# Nanobody design against a bacterial MarR family protein

The target was a bacterial protein of the MarR family of transcriptional regulators. Its binding site combined a hydrophobic patch on neighbouring helices with charged side chains, exposed backbone and a loop near the N-terminus.

Target sequence: MPSNERHWTFLTNHGHALVCISRDPDVRIRDIAELVGITERAAQSIVADLVEAGYVNRQRIGRRNRYEVNHDRPLRHELEADSRVGELLKVLQV

Starting nanobody (VHH): QLQLVESGGGLVQAGGSMRLSCAASGFISLYVVGWHRQAPGKQRELVAKILGGSTKYDDSVKGRFTISRDNTKNTVYLQMNSLKVEDTAVYYCAAWSPFREGGPSYWGQGTQVTVSS

This is the structural model for those sequences.
């Protein structure tokens, strides 16, 4: 049966961007944007949110950014706060 | 835009081996990359796919084919061993985002594999 159902995902765009960064610490903003299906401006804003909230450390190496995910940070929402980022990424086999 | 170019196809005797390569024009490590094949008169079908360290195979090739990736070369390989006449097909490399639905977004032009008895 061809699907015309409304499509949704369990993770937000922030969650998807975090997975991208976790799998490739050298990922570029344009690649995140294409993979997630959002604009480059939105991808830039999402990455900035992750850095400011302490989920991701960003380091300039030459002309590129390199990222490091802080696996020990608790998830952001109070419902989820007993779990760590590293546990989420492990469940997703990242 | 991501461009995919297959190589390595040709004529091989049954029981032989062949390795196909799929060179990408850009960053592919976060994409699902798959090999599909289309035999004469048949529909194109997924043979193998890879995402990260995870691989999946069609039952007809499991144990004989191995998909692998070299991210330093932006290249995905299909090692085909114990080839059979029924493996004869045009083989296509394809890529799609694991974060979006809709199947492959990028396709190569295909490479012919012919297995003779």

Every structure and binding effect described here was computed, so each is a plausible estimate and none is a measurement. Residues are numbered sequentially along each chain, without an antibody numbering scheme.

In the starting model, the nanobody's F99, in CDR3, lay against target H16, V19, C20 and L35. Binder L30, Y31 and S97 also gathered around target L35, while CDR1 and CDR2 met target R23. Each candidate was made from and compared with the reference, meaning the best design up to that point.

1. S29G/L51V/R100K was predicted to bind far worse than the starting design. Binder S29 in CDR1 had grazed target D24, L51 in CDR2 had rested against target R23, and R100 in CDR3 had touched target V36 and hydrogen-bonded to the backbone of E34. The candidate could not be placed reliably on the target, and the loss could not be assigned to any one mutation.

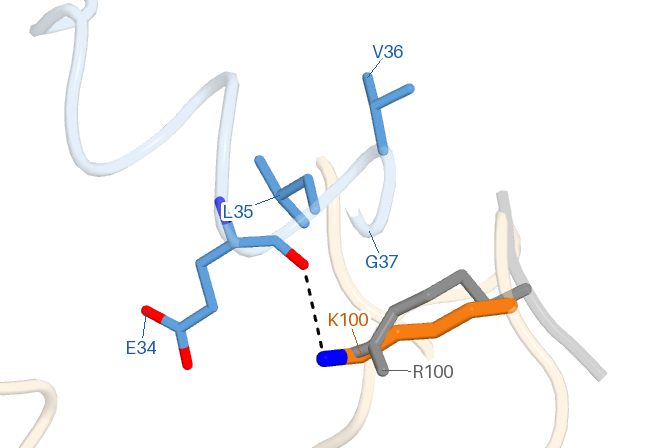
Binder R100K near target E34, L35, V36 and G37, with the old side chain in gray, the new one in orange and target residues in blue. Here and below, any dashes link polar atoms that lie close in one sampled model; the text goes by what most predictions agree on, which may be fewer bonds.

2. L51Y alone greatly underperformed the starting design in silico. The CDR2 leucine had lain against target R23, and with tyrosine there no dependable binding mode emerged. An aromatic ring can stack on arginine, but the larger side chain may have been hard to accommodate in this otherwise unchanged nanobody.

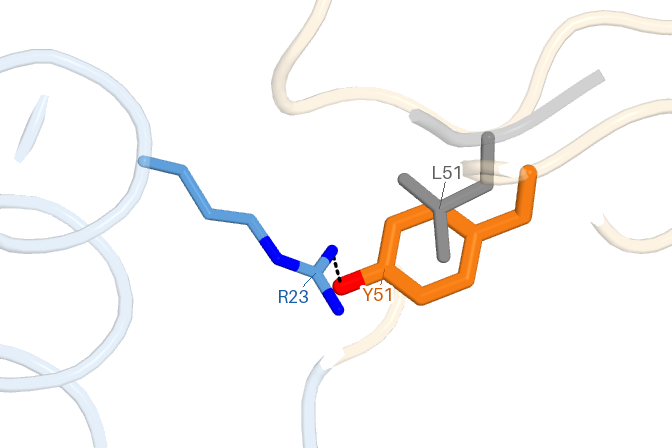
Binder L51Y beside target R23.

3. S29G/L51Y/E101W was predicted to improve binding and became the reference. Where binder S29 had only brushed target D24, G29 formed a backbone hydrogen bond to target R23, and Y51 took over the leucine's contact with that arginine. In CDR3, E101 had hydrogen-bonded to target H7, whereas W101 lay against H7 and W8 and bonded to the W8 backbone. Binder R100 gained contact with target L35 and G37, while binder F27 lost target D31 and binder L30 lost target V27. Since L51Y alone had been damaging, one or both of its partners presumably made the difference, perhaps through glycine's backbone freedom or tryptophan's broad surface.

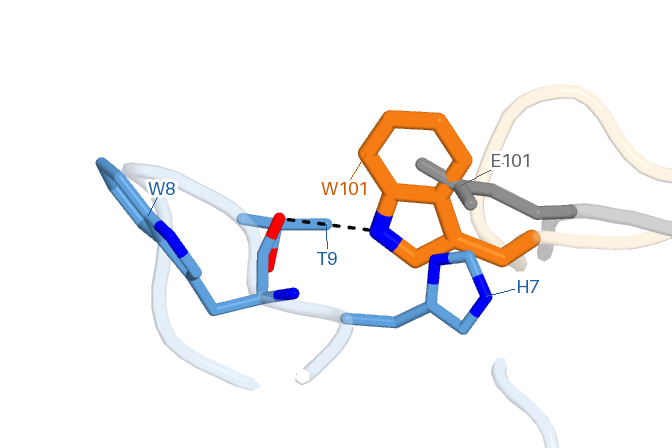
Binder E101W with target H7, W8 and T9.

4. With Y51F/F99W, computed binding went down sharply. Binder Y51 had contacted target R23, and F99 had covered the patch formed by target H16, V19, C20 and L35. The new complex was too uncertain to interpret. Tryptophan may have been too bulky for the patch, although removal of the tyrosine hydroxyl could also have mattered.

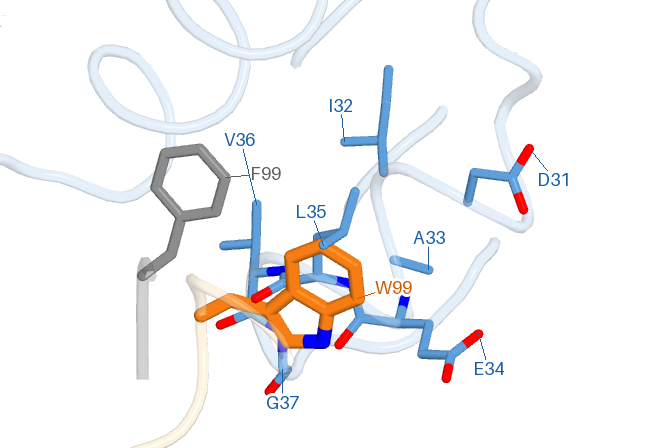
Binder F99W, laid onto the earlier design's pose, with target residues D31 through G37.

5. G52Q was predicted to be highly damaging. This CDR2 glycine had made only glancing contact with target R23, and the glutamine variant had no well-defined position on the target. Such a slight contact did not explain the loss, though a change in the loop's preferred shape was one possibility.

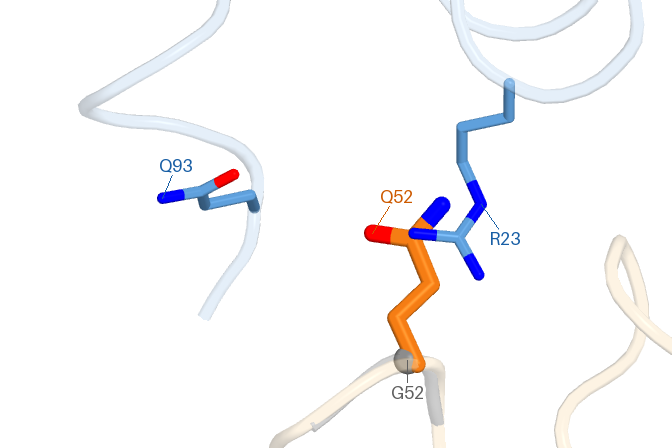
Binder G52Q, superimposed on the earlier design's pose, near target R23 and Q93.

6. L30I/Y51R/S54N underperformed the reference in silico by a wide margin. Binder L30 in CDR1 had reached target C20, R23, D24 and L35, while Y51 and S54 in CDR2 had touched target R23 and V94, respectively. No reliable complex was obtained. Isoleucine's branching near the backbone might have spoiled the leucine's fit, and the new arginine might have repelled target R23, but neither change was tested alone.

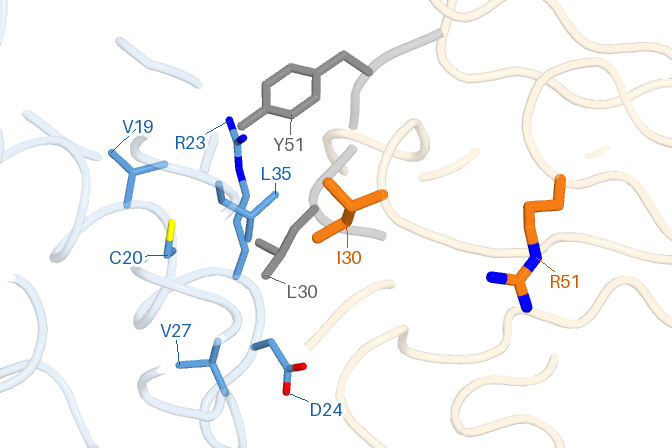
Binder L30I and Y51R among target V19, C20, R23, D24, V27 and L35.

7. S54V/S97M/R100N was predicted to impair binding severely. In the reference, binder S54 had touched target V94, S97 had hydrogen-bonded to the backbone of target L35, and R100 had bonded to the backbone of target E34 and L35. The candidate's placement was unresolved. Methionine lacks serine's hydroxyl and asparagine lacks arginine's reach, so disruption of these CDR3 backbone contacts was a plausible cause.

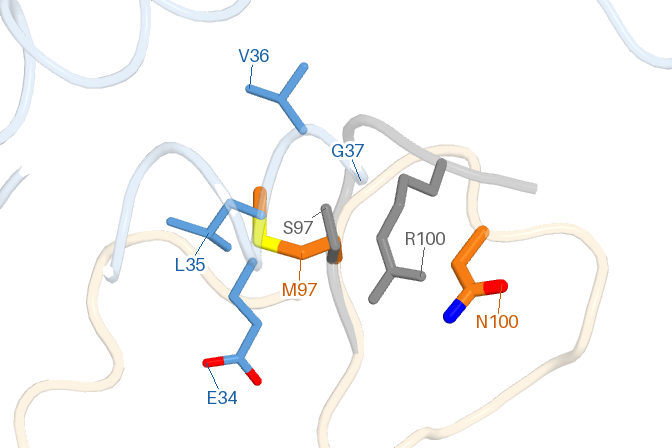
Binder R100N and S97M, laid onto the earlier design's pose, beside target E34, L35, V36 and G37.

8. Computed binding fell steeply with Y51L/G52Q/S97I. Binder Y51 and G52 had adjoined target R23, and S97 had both touched and hydrogen-bonded to target L35. No trustworthy arrangement replaced these contacts. G52Q had already been damaging alone, so the result said little about restoring L51 or introducing I97.

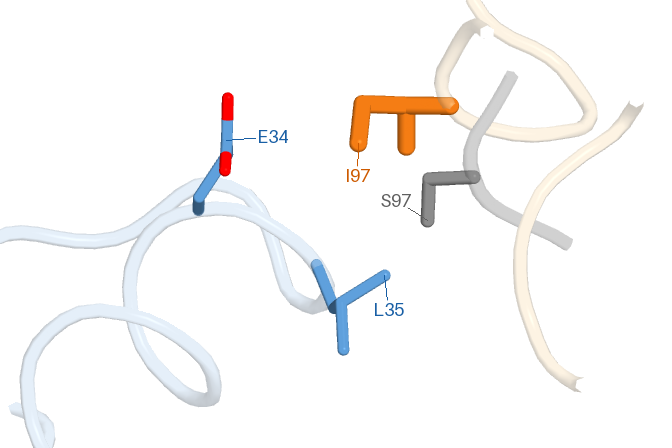
Binder S97I next to target E34 and L35.

9. S54R/S105D outperformed the reference in silico, and both mutations were carried forward. In CDR2, S54 had touched target V94, whereas the longer R54 lay against target Q93. Binder position 105, in CDR3, had no persistent target contact as either serine or aspartate, and binder L30 lost its contact with target R23. The arginine may have fitted the target's C-terminal end better, but an indirect contribution from D105 could not be excluded.

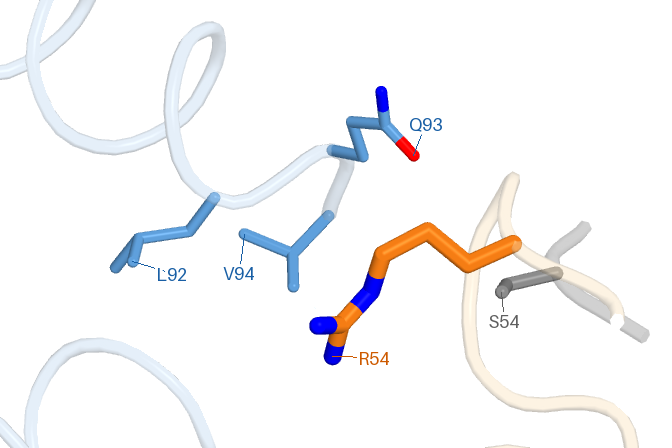
Binder S54R with target L92, Q93 and V94.

10. G52D/R54S/W101E was predicted to bind much worse. Binder D52 formed a salt bridge with target R23, which the glycine had scarcely reached, and binder Y51 gained a hydrogen bond to the same residue. However, S54 lacked the arginine's contact with target Q93. E101 hydrogen-bonded to target H7 but gave up the tryptophan's packing there and its bond to the W8 backbone. These losses, or a cost of replacing G52, apparently outweighed the new polar interactions.

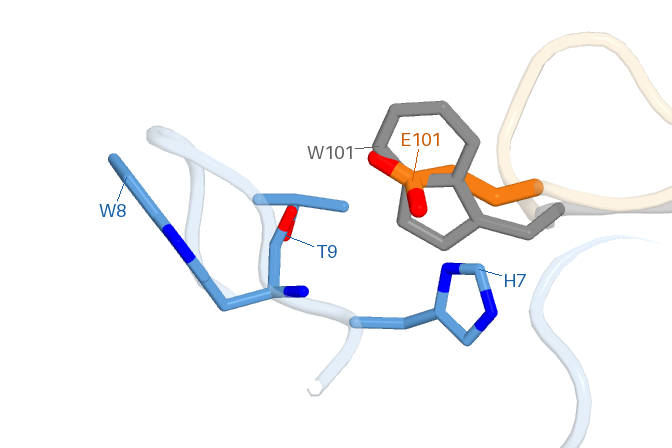
Binder W101E with target H7, W8 and T9.

11. For F27G/Y31N, the predicted effect was very damaging. In CDR1, F27 had rested against target D24 and Y31 against target L35. With both rings gone, the nanobody had no convincing position on the target. Lost packing surface was a likely reason, though the two mutations could not be separated here.

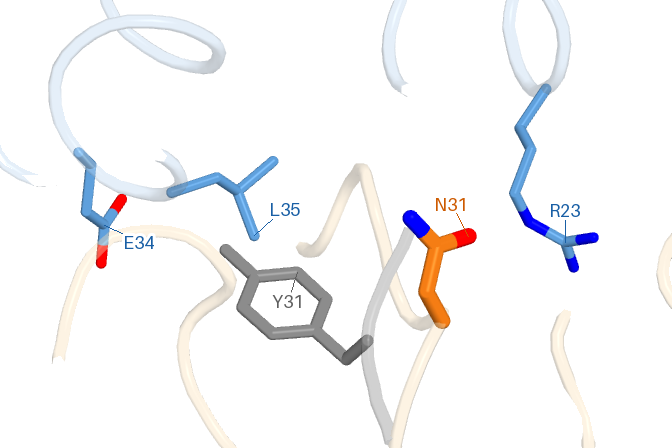
Binder Y31N, superimposed on the earlier design's pose, near target R23, E34 and L35.

12. Y31G by itself sent computed binding far down. It removed the CDR1 ring that had covered target L35 and left the modelled complex uncertain. This suggested that the tyrosine's packing against the hydrophobic leucine was important, and that losing it could also have been enough to explain candidate 11.

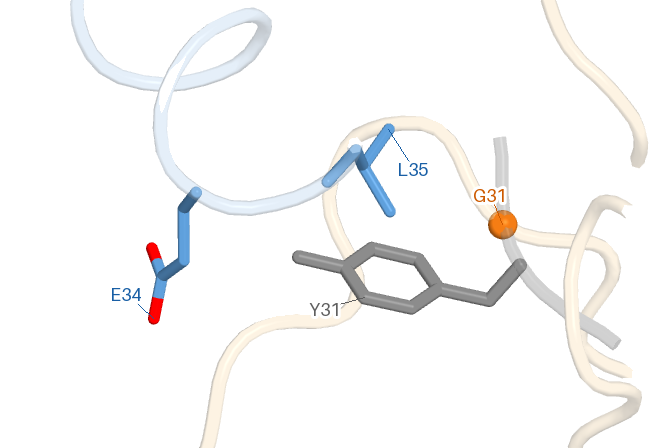
Binder Y31G beside target E34 and L35.

13. S97G strongly underperformed in silico. The CDR3 serine had sat against target L35 and hydrogen-bonded to its backbone, and no clear binding mode was found without it. Glycine offers no hydroxyl and makes a loop more flexible, either of which could have unsettled CDR3.

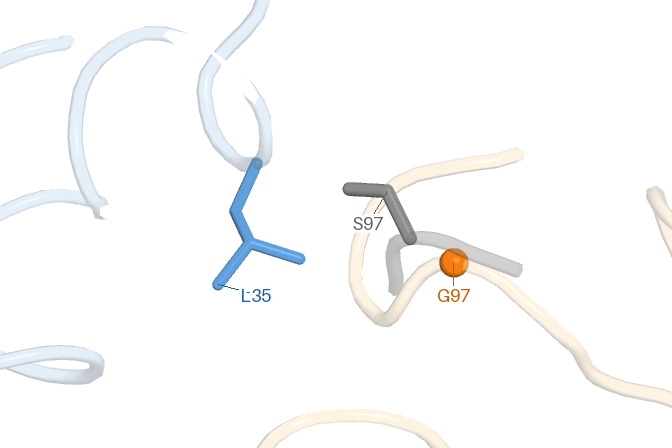
Binder S97G beside target L35.

14. S97Y was predicted to impair binding greatly. The serine's close approach to target L35 gave way to a complex that could not be modelled with confidence. Tyrosine retains a hydroxyl but carries it much farther from the main chain. Together with the glycine, methionine and isoleucine candidates, this pointed to a need for a small hydrogen-bonding side chain.

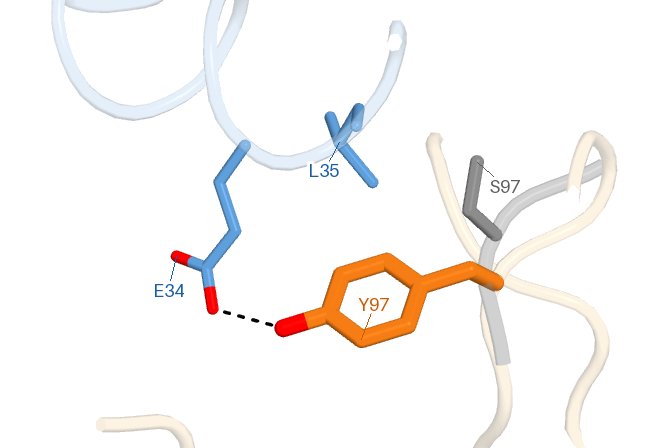
Binder S97Y near target E34 and L35.

15. R100I was predicted to be tolerated, with little change in binding, and the reference was kept. Like the arginine, binder I100 lay along target L35, V36 and G37, but the hydrogen bonds to the E34 and L35 backbone disappeared. Binder W101 also lost its bond to target W8, while binder L30 gained contact with target V27. Nonpolar packing apparently could compensate for those hydrogen bonds.

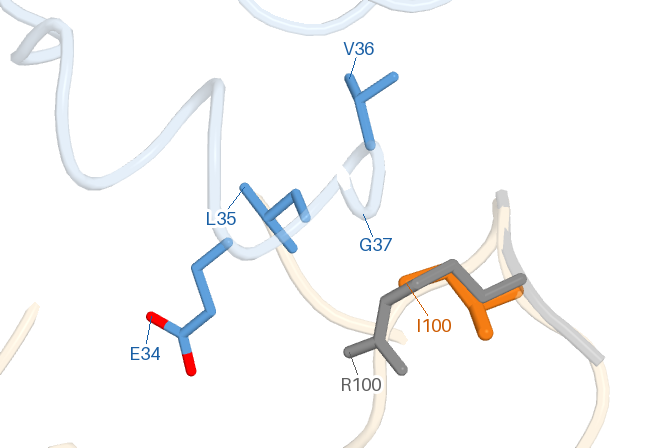
Binder R100I with target E34, L35, V36 and G37.

16. F27W/G52W left computed binding about level and was not carried forward. Binder W27 kept the phenylalanine's contact with target D24, added a hydrogen bond to it and reached target D31 and L35. W52 lay against target R23 more fully than glycine had, but binder G29 lost its hydrogen bond to R23 and binder Y51 lost contact with target V94. Gains and losses may have cancelled. The tolerance of tryptophan, at least in this pairing, argued against bulk alone as the problem with G52Q.

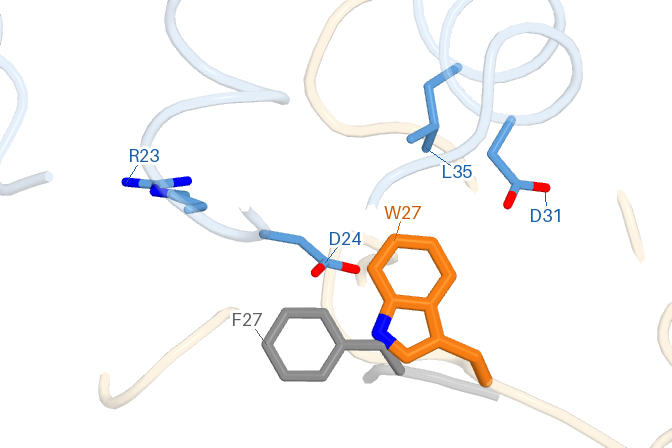
Binder F27W among target R23, D24, D31 and L35.

17. With F99Q, the nanobody was predicted to bind far worse. The CDR3 phenylalanine had contacted target H16, V19, C20, L35 and V36, and the variant could not be positioned with any certainty. A flexible polar amide was probably a poor substitute for an aromatic ring on this largely hydrophobic surface.

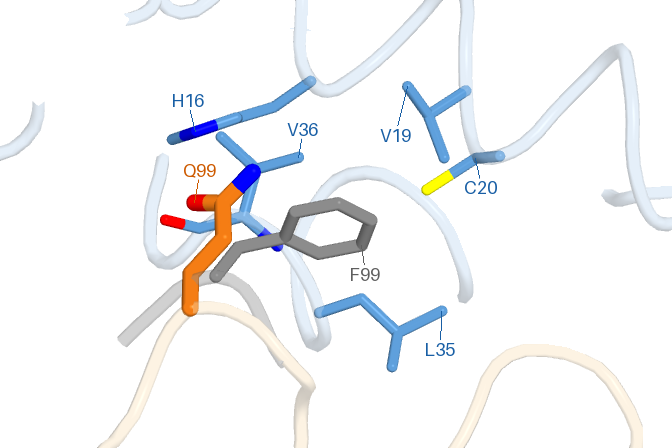
Binder F99Q, laid onto the earlier design's pose, with target H16, V19, C20, L35 and V36.

18. F27K was predicted to be advantageous and became the reference. Where the CDR1 phenylalanine had simply leaned against target D24, lysine formed a salt bridge with it. Binder L30 regained contact with target R23, and binder Y51 lost contact with target V94. A positive charge probably suited this acidic edge of the site better than a nonpolar ring.

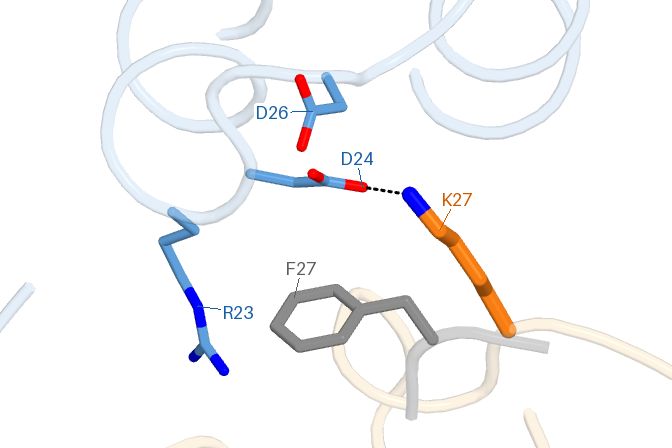
Binder F27K near target R23, D24 and D26.

Candidate 18 was the best design overall. It carried F27K/S29G/L51Y/S54R/E101W/S105D, had a confidently modelled interface and was predicted to bind far better than the starting nanobody.

Final sequence: QLQLVESGGGLVQAGGSMRLSCAASGKIGLYVVGWHRQAPGKQRELVAKIYGGRTKYDDSVKGRFTISRDNTKNTVYLQMNSLKVEDTAVYYCAAWSPFRWGGPDYWGQGTQVTVSS

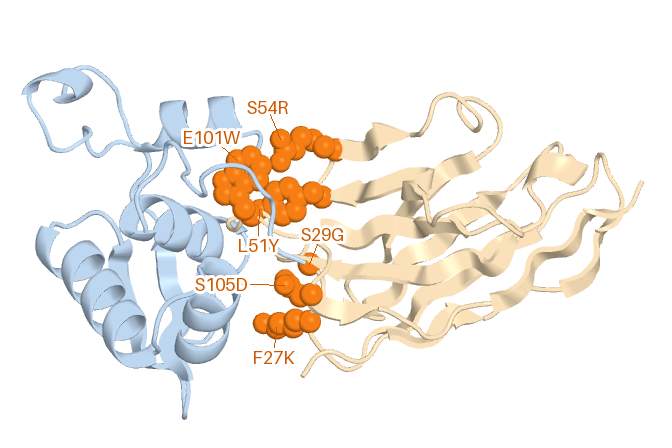
The whole final complex, with the target in pale blue, the binder in pale orange and side chains that differ from the start as orange spheres.

The predictions favored a binder that surrounded target L35 and the adjoining hydrophobic patch with phenylalanine at 99, tyrosine at 31, leucine at 30 and a small, hydrogen-bonding serine at 97. Single mutations supported the roles of Y31, S97 and F99, whereas L30 was changed only in combination. At binder position 100, either arginine or isoleucine served to cover target L35 through G37.

Around that core, the predictions favored lysine at binder position 27, opposite target D24. They also favored G29 and Y51 at target R23 together with W101 at target H7 and W8, and R54 at target Q93 together with D105, although these benefits were seen only as sets. They disfavored removing the ring at binder position 31, shrinking or enlarging S97, placing glutamine at 52 or 99, and introducing Y51 alone. Tryptophan at 99 and arginine at 51 were also suspect, though each was tried only alongside other mutations.